Side-chain requirements for a minibinder against a Bacillaceae biofilm regulator

The site posed a problem of mixed chemistry: a binder had to cover aromatic and aliphatic side chains spread over several helices while accommodating the charged and polar groups among them. The target was an XRE family transcriptional regulator from Bacillaceae, the master regulator for biofilm formation. All structures and binding effects described here were predicted by a model, and none was measured.

Target sequence: MLGNIIQKLRKEKNLTLSQLAEKTSISKSYLSQIERNIQSNPSIEILGKIAKVLDVDIQTLLSQDTAKSDTNDNGKGNVKNWNIFINIALESGLINEKDLIELRKALQKGKK

Starting 64-residue minibinder: PSKEEKIRILKMHISLAEFLLPETEMIIKAATSGKERRAYIELYRAGMRFLRRLKEKLREVEAQ

Predicted starting complex, target first:
Amino acid sequence: MLGNIIQKLRKEKNLTLSQLAEKTSISKSYLSQIERNIQSNPSIEILGKIAKVLDVDIQTLLSQDTAKSDTNDNGKGNVKNWNIFINIALESGLINEKDLIELRKALQKGKK
Amino acid sequence: PSKEEKIRILKMHISLAEFLLPETEMIIKAATSGKERRAYIELYRAGMRFLRRLKEKLREVEAQ
């Protein structure tokens, strides 16, 4: 499960939960919920911050996150993650807004 | 953001797109409705164009 892998990687880096919170700028409480598998679906932005500090590819965390919650609703989980990605890309300021609009339009059709 | 930060951000975006596209493709293959299949094909195509543009942007930033 995602929380178990994050905790394992954190301990391999000899980081306390408080130190990981400081380095990621994520609240200690929220990180605790993720590691305890109470928060089972953290945003891609949150996972990216955690992956950077733990020195792992974000794809490693994302593939582990898909093991349970998305089994019966792969379409909804896929659409949700595309929407999160669009928001992250838009906030970066590096991406053409026209391309993001087209991606959003396709996502709205896929919800049905 | 610095050149190095732009590169890191773009590589993260590319990694996310490369993760999501195969999942979208699997949904297309599993679709039982023609309407659903066509909608996810449009999403896949839009995602592929977006990935191509991300890679083009990365090359532009690396060349600066």
């Amino acid at each position: 499960m995602l929380g178990n892998i994050i905790q394992k990687l954190r301990k391999e880096k000899n980081l306390t939960l408080s130190q990981l919170a400081e380095k990621t700028s994520i609240s200690k409480s929220y990180l605790s919920q993720i590691e305890r598998n109470i928060q089972s679906n953290p945003s891609i932005e949150i996972l990216g911050k955690i992956a950077k500090v733990l020195d792992v590819d974000i794809q490693t965390l994302l593939s582990q996150d898909t093991a349970k919650s998305d089994t019966n609703d792969n379409g909804k989980g896929n659409v949700k993650n595309w929407n999160i990605f669009i928001n992250i890309a838009l906030e970066s300021g590096l991406i053409n807004e026209k391309d993001l609009i087209e991606l959003r339009k396709a996502l709205q059709k896929g919800k049905k | 953001p610095s050149k190095e930060e732009k590169i890191r951000i773009l590589k993260m975006h590319i990694s996310l797109a490369e993760f999501l596209l195969p999942e979208t493709e699997m949904i297309i293959k599993a679709a039982t409705s023609g309407k659903e299949r066509r909608a996810y094909i449009e999403l896949y195509r839009a995602g592929m164009r977006f990935l191509r543009r991300l890679k083009e942007k990365l090359r532009e930033v690396e060349a600066q």

The binder's first helix lay against target residues including L62, W82, F85 and L94, while its second reached I95, L103 and K109. Each trial introduced mutations into the incumbent, the best binder up to that point.

Trial 1 changed I to V at position 9, R to E at position 49 and F to I at position 50. On the target, the isoleucine had touched L94, the arginine had paired with E102, and the phenylalanine had met F85, I95, D99 and L100. Predicted binding was essentially unchanged. The valine still reached L94 and the new isoleucine kept F85 and D99, but the salt bridge disappeared, suggesting that it was dispensable.

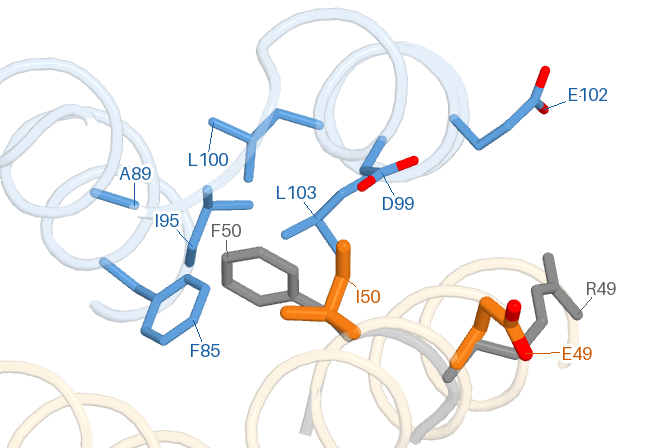
Binder F to I at position 50 and R to E at position 49, with old side chains gray, new ones orange and target residues, including F85 and E102, blue. These views use one predicted model apiece and draw its polar contacts as dashes; only those that persist from model to model count as bonds in the text.

Trial 2 changed E to Q at position 42, which had paired with target K109, and L to D at position 43, which had contacted target W82, A106 and L107. The variant scored level with the incumbent. The glutamine lost the pairing, but the aspartate kept L107 and formed a possibly compensating salt bridge with target K111.

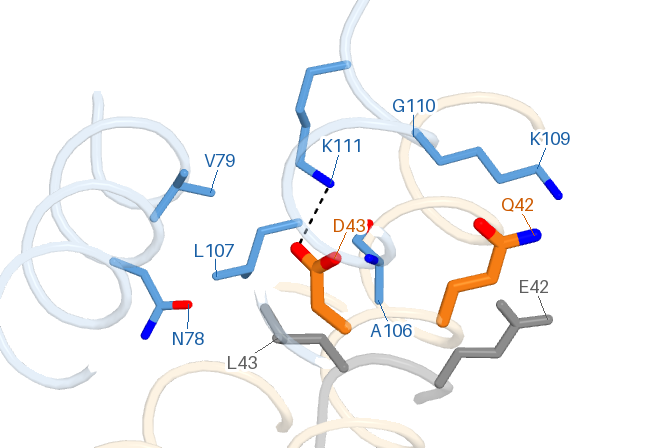
L to D at position 43 and E to Q at position 42, near target L107, K109 and K111.

Trial 3 combined I to E at position 9, I to Q at position 27 and F to N at position 50, whose target partners had included L94, N78 and F85, respectively. The calculation strongly disfavored it. No reliable pose emerged; making three hydrophobic side chains polar may have removed too much nonpolar contact.

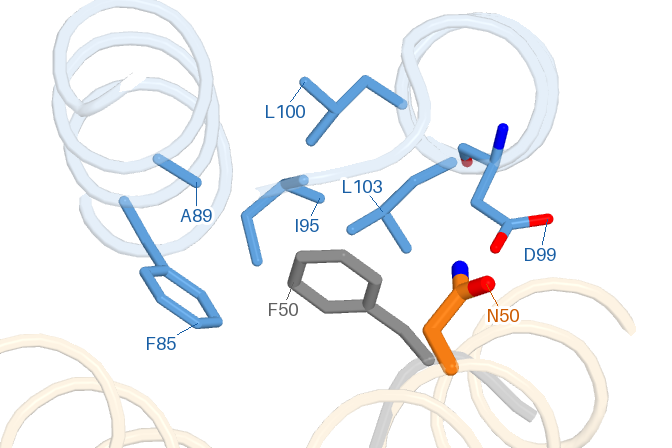
F to N at position 50, overlaid on the incumbent's pose near target F85, I95 and L100.

Trial 4 changed H to Q at position 13, E to M at position 18 and T to L at position 24. The histidine had touched target F85 and A89, the glutamate had no lasting partner, and the threonine had hydrogen-bonded to target N78 and W82. The calculation showed no clear preference. The glutamine added a hydrogen bond to target S92, perhaps offsetting those lost with the threonine; the leucine rested on N78 and the methionine remained free.

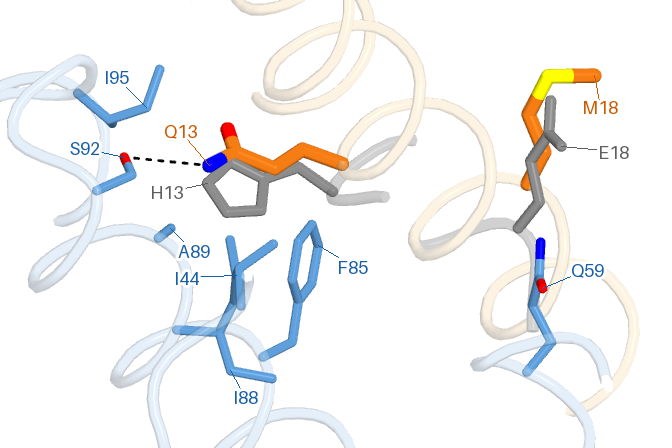
H to Q at position 13 and E to M at position 18, with target F85, A89 and S92.

In trial 5, F to L at position 19 accompanied L to K at position 20. The former site had contacted target L62 and S63, the latter target N81, W82 and F85. The pair was predicted to weaken binding. The binder could not be placed reliably, but a charge beside aromatic rings and the loss of phenylalanine were both plausible costs.

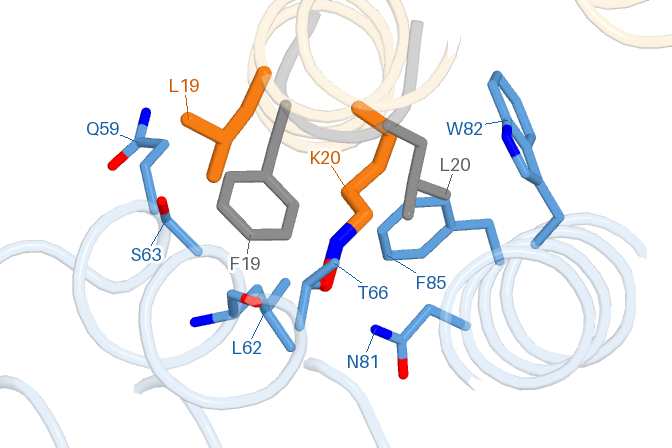
L to K at position 20 and F to L at position 19, near target L62, W82 and F85.

Trial 6 changed H to F at position 13, L to E at position 21 and A to G at position 46. The old residues had touched target F85 and A89, W82, and L103, respectively. Predicted binding stayed about the same. The phenylalanine also reached target I44, I88, S92 and I95, the glutamate kept W82, and the glycine only grazed L103, so gains and losses may have cancelled.

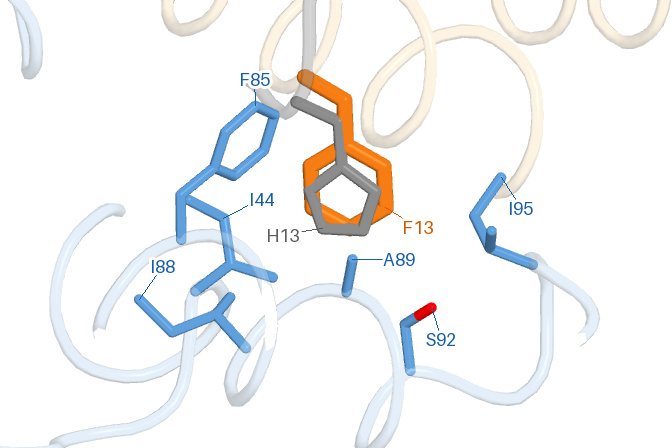
H to F at position 13, among target I44, F85, I88 and I95.

Trial 7 introduced L to I at position 21, T to I at position 24 and K to A at position 57. The leucine had touched target W82, the threonine had bonded to target N78 and W82, and the lysine had brushed target L94. The result was comparable to the incumbent. Both isoleucines lay against W82, suggesting that packing could stand in for the hydrogen bonds.

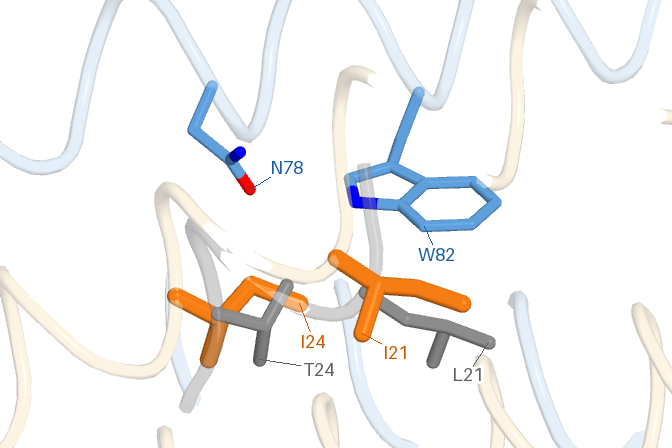
T to I at position 24 and L to I at position 21, beside target N78 and W82.

Trial 8 changed T to H at position 24, L to M at position 43 and R to K at position 49. Their target partners had included N78, W82 and E102, respectively. The variant scored below the incumbent. Its pose was uncertain, so contacts could not explain the decline.

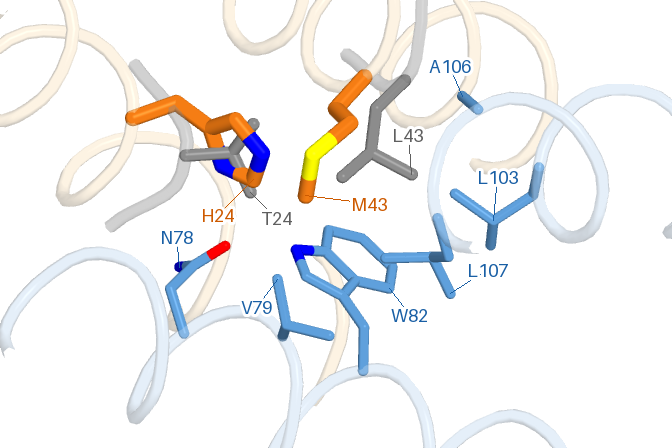
L to M at position 43 and T to H at position 24, near target N78, W82 and L107.

Trial 9 combined L to F at position 16, F to Y at position 19 and G to Y at position 47. The first two sites had shared target L62, while the glycine had skimmed target W82 and L103. These mutations were predicted to impair binding. No dependable structure resulted, although three larger side chains could have crowded the interface.

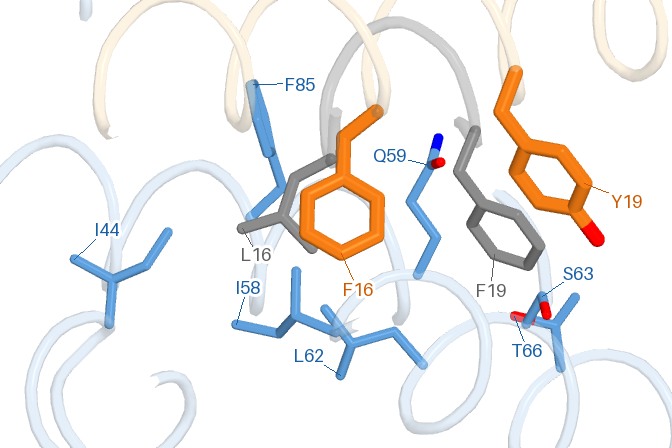
L to F at position 16 and F to Y at position 19, around target I44, L62 and S63.

Trial 10 changed A to S at position 17, Y to W at position 40 and L to F at position 43. On the target, the alanine had touched F85, the tyrosine had hydrogen-bonded to the G75 backbone, and the leucine had met W82, A106 and L107. The calculation disfavored the set. With the pose unresolved, added bulk and loss of the tyrosine hydroxyl were only possible causes.

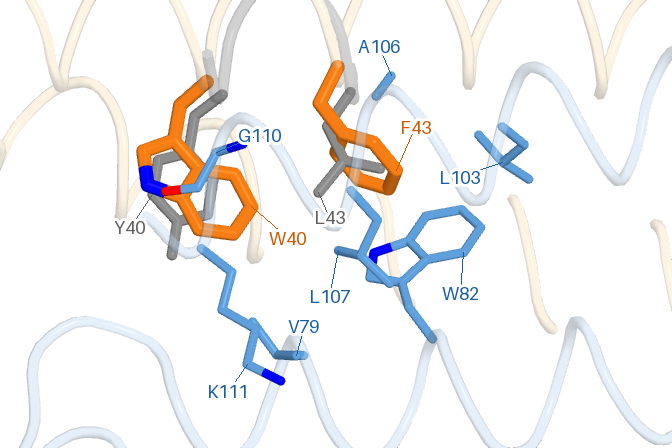
Y to W at position 40 and L to F at position 43, near target V79, W82 and L107.

Trial 11 paired F to V at position 50, which had contacted target F85, I95, D99 and L100, with K to I at position 57, which had scarcely reached target L94. The pair was predicted to strengthen binding and was carried forward, replacing the starting design. The valine met target F85, L100 and L103, the isoleucine covered I95, and binder H13 gained a hydrogen bond to target S92. Two aliphatic side chains may have suited this patch better than one ring, although neither mutation was tested alone.

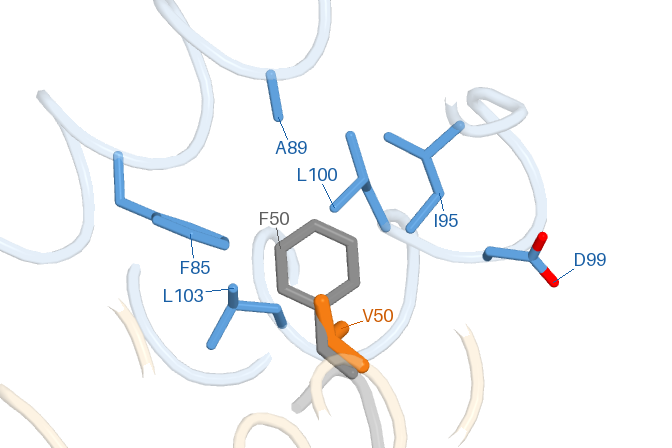
F to V at position 50, facing target F85, L100 and L103.

Trial 12 changed A to L at position 17, E to D at position 23 and E to V at position 36. The first site had touched target F85, the second had grazed target N78, and the third had no stable contact. Predicted binding hardly moved. The leucine added target W82 and the aspartate hydrogen-bonded to N78, gains perhaps balanced by losses elsewhere.

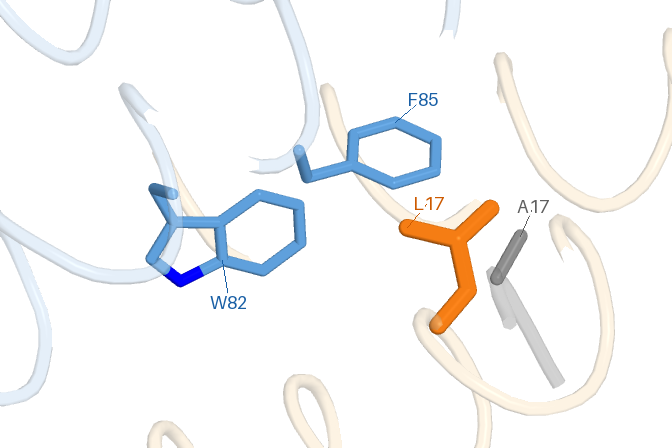
A to L at position 17, beside target W82 and F85.

Trial 13 introduced L to A at position 21, which had rested on target W82, and E to Q at position 23, which had lightly touched target N78. The variant scored on a par with the incumbent. The alanine nearly lost W82, but binder A17 now contacted that ring, possibly compensating. The glutamine remained peripheral.

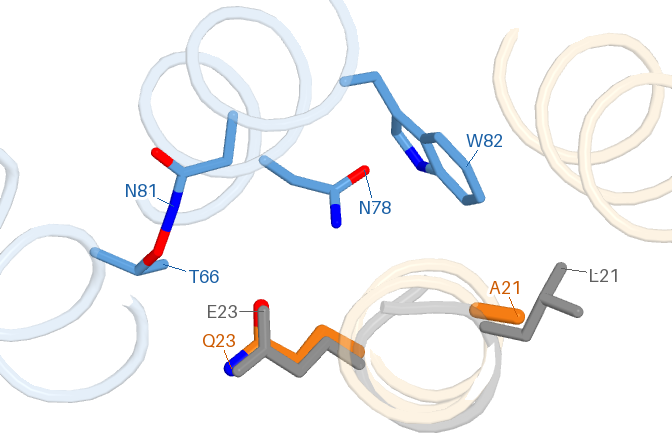
E to Q at position 23 and L to A at position 21, near target T66, N78 and W82.

Trial 14 changed K to R at position 6, against target L94, and A to V at position 46, against target E102 and L103. The calculation disfavored the pair. Both sites kept their partners, but binder V50 lost target L100 and L103, and binder I57 lost target I95. The branched side chain at position 46 may have nudged the second helix away.

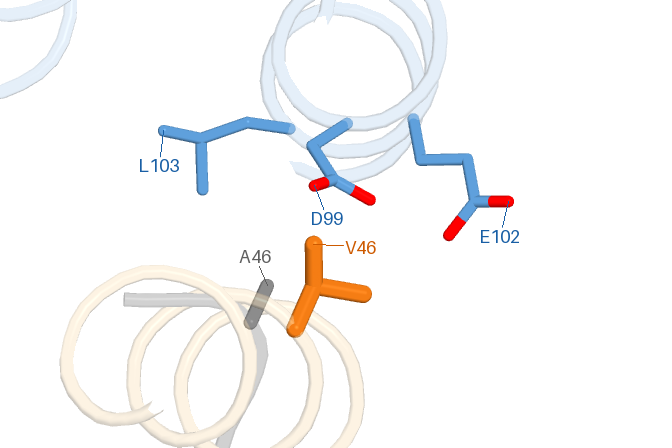
A to V at position 46, beside target D99, E102 and L103.

Trial 15 combined I to K at position 9, H to L at position 13 and A to H at position 39. The isoleucine had touched target L94, the histidine had contacted target I44, I88 and A89 and bonded to S92, and the alanine had no persistent partner. The variant scored above the incumbent, and all three mutations were retained. On the target, the lysine spanned I44 and L94, the leucine covered F85, I88 and A89, and the new histidine reached G110. Better packing plausibly outweighed the lost hydrogen bond, but individual contributions were not separable.

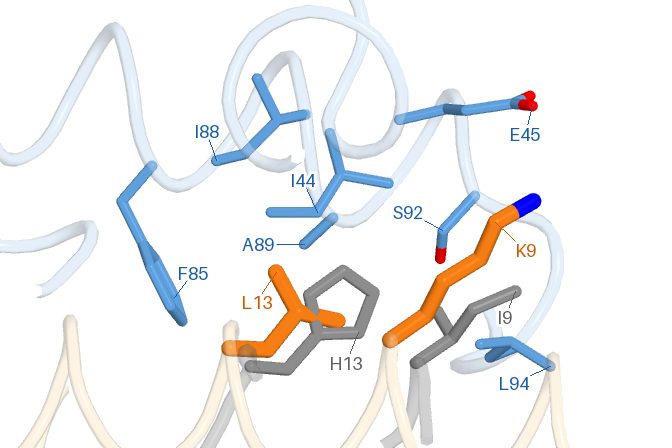
H to L at position 13 and I to K at position 9, near target I44, F85 and L94.

Trial 16 changed K to G at position 9, A to L at position 17 and I to Q at position 27. Their target partners had been I44 and L94, F85, and G75 and N78, respectively. The set was predicted to weaken binding. The leucine added target W82 and the glutamine bonded to the G75 backbone, but the glycine made little contact, and binder Y40 and L43 lost some packing. Since this leucine had been tolerated earlier, the other mutations seemed likelier causes.

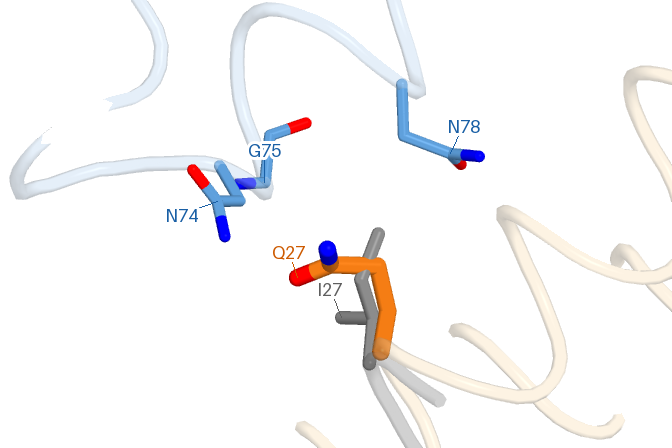
I to Q at position 27, beside target N74, G75 and N78.

Trial 17 paired L to F at position 13, which had covered target F85, I88 and A89, with F to L at position 19, which had contacted target Q59 and L62. It scored far below the incumbent. The new phenylalanine exchanged F85 for target S92, the new leucine hardly reached L62, and binder L20 also lost F85. Phenylalanine had been tolerated at position 13 in a different background, tentatively implicating position 19.

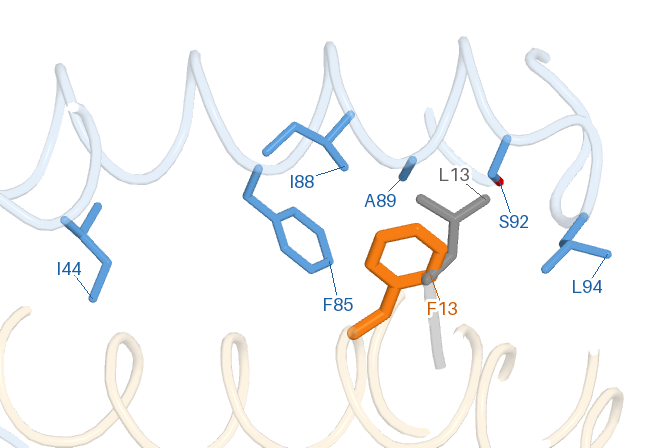
L to F at position 13, near target F85, I88, A89 and S92.

Trial 18 changed F to M at position 19, against target Q59 and L62, and V to M at position 50, against target F85, L100 and L103. The mutations were predicted to impair binding. Binder M50 traded L103 for target D99, while binder M19 moved to target M1, N4 and K8. Other first-helix contacts shifted too, suggesting that the ring had helped hold the original arrangement.

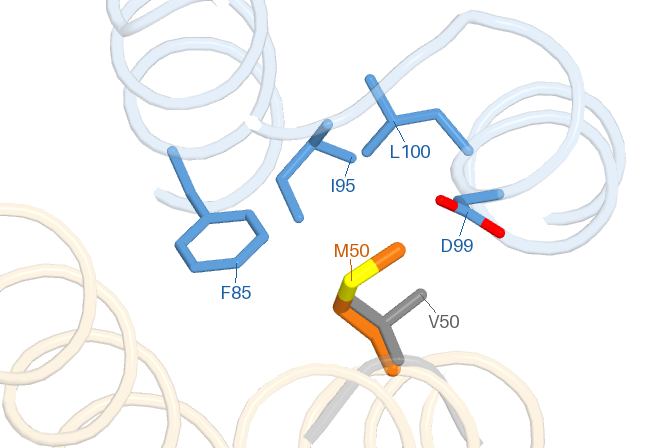
V to M at position 50, with the old binder overlaid on the new pose near target F85, D99 and L100.

Trial 19 introduced Y to L at position 40 and G to Y at position 47. The original tyrosine had contacted target V79 and bonded to the target G75 backbone; the glycine had brushed target W82 and L103. The pair was predicted to weaken binding greatly. The leucine found no stable partner, and although the new tyrosine met W82 and L103, binder L16, F19 and L20 each lost packing. The missing hydrogen bond and a wedging effect of the new ring could both have contributed.

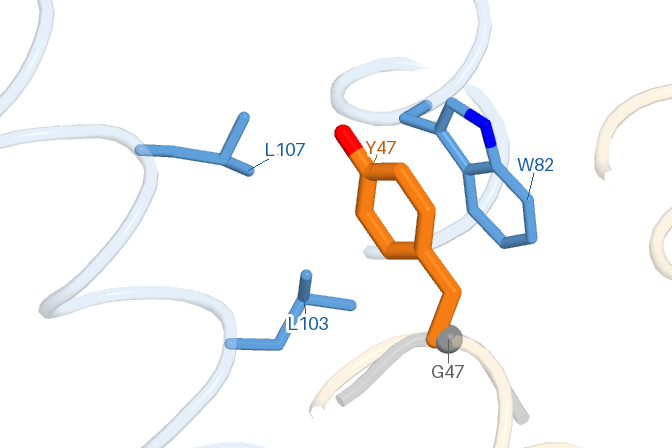
G to Y at position 47, near target W82, L103 and L107.

The best design was that of trial 15, which scored far above the start and had a confidently predicted interface. It carried I to K at position 9, H to L at position 13, A to H at position 39, F to V at position 50 and K to I at position 57.

Final sequence: PSKEEKIRKLKMLISLAEFLLPETEMIIKAATSGKERRHYIELYRAGMRVLRRLKEILREVEAQ

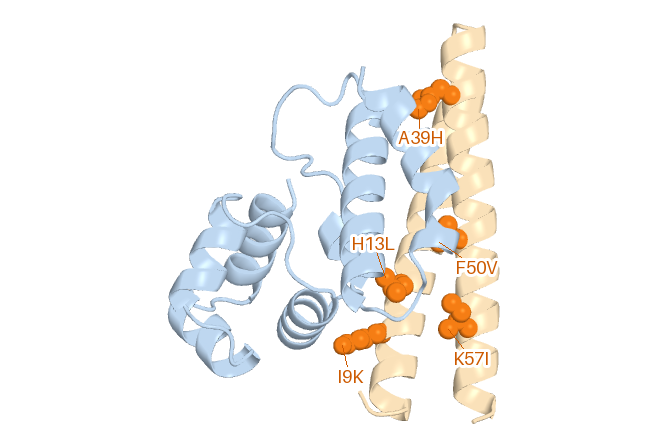
The final complex, with the target pale blue, the binder pale orange and side chains that differ from the start as orange spheres.

Overall, the predictions favored closely fitted nonpolar packing. On the binder's first helix, this meant leucines at positions 13, 16 and 20 around target F85, phenylalanine at 19 against target L62, isoleucine at 27 near target N78, and a side chain at 9 long enough to reach target I44 and L94. On the second, it meant tyrosine at 40 bonded to the target G75 backbone, small residues at 46 and 47, and branched aliphatic residues at 50 and 57 covering target L100, L103 and I95.

Binder positions 21 and 23 and the salt bridges from 42 and 49 appeared more forgiving. Because mutations were always combined, the cautions remained inferences, but the predictions favored avoiding replacement of binder F19 or Y40, added bulk at 46 or 47, a charge at 20, and polar side chains at 27 or 50.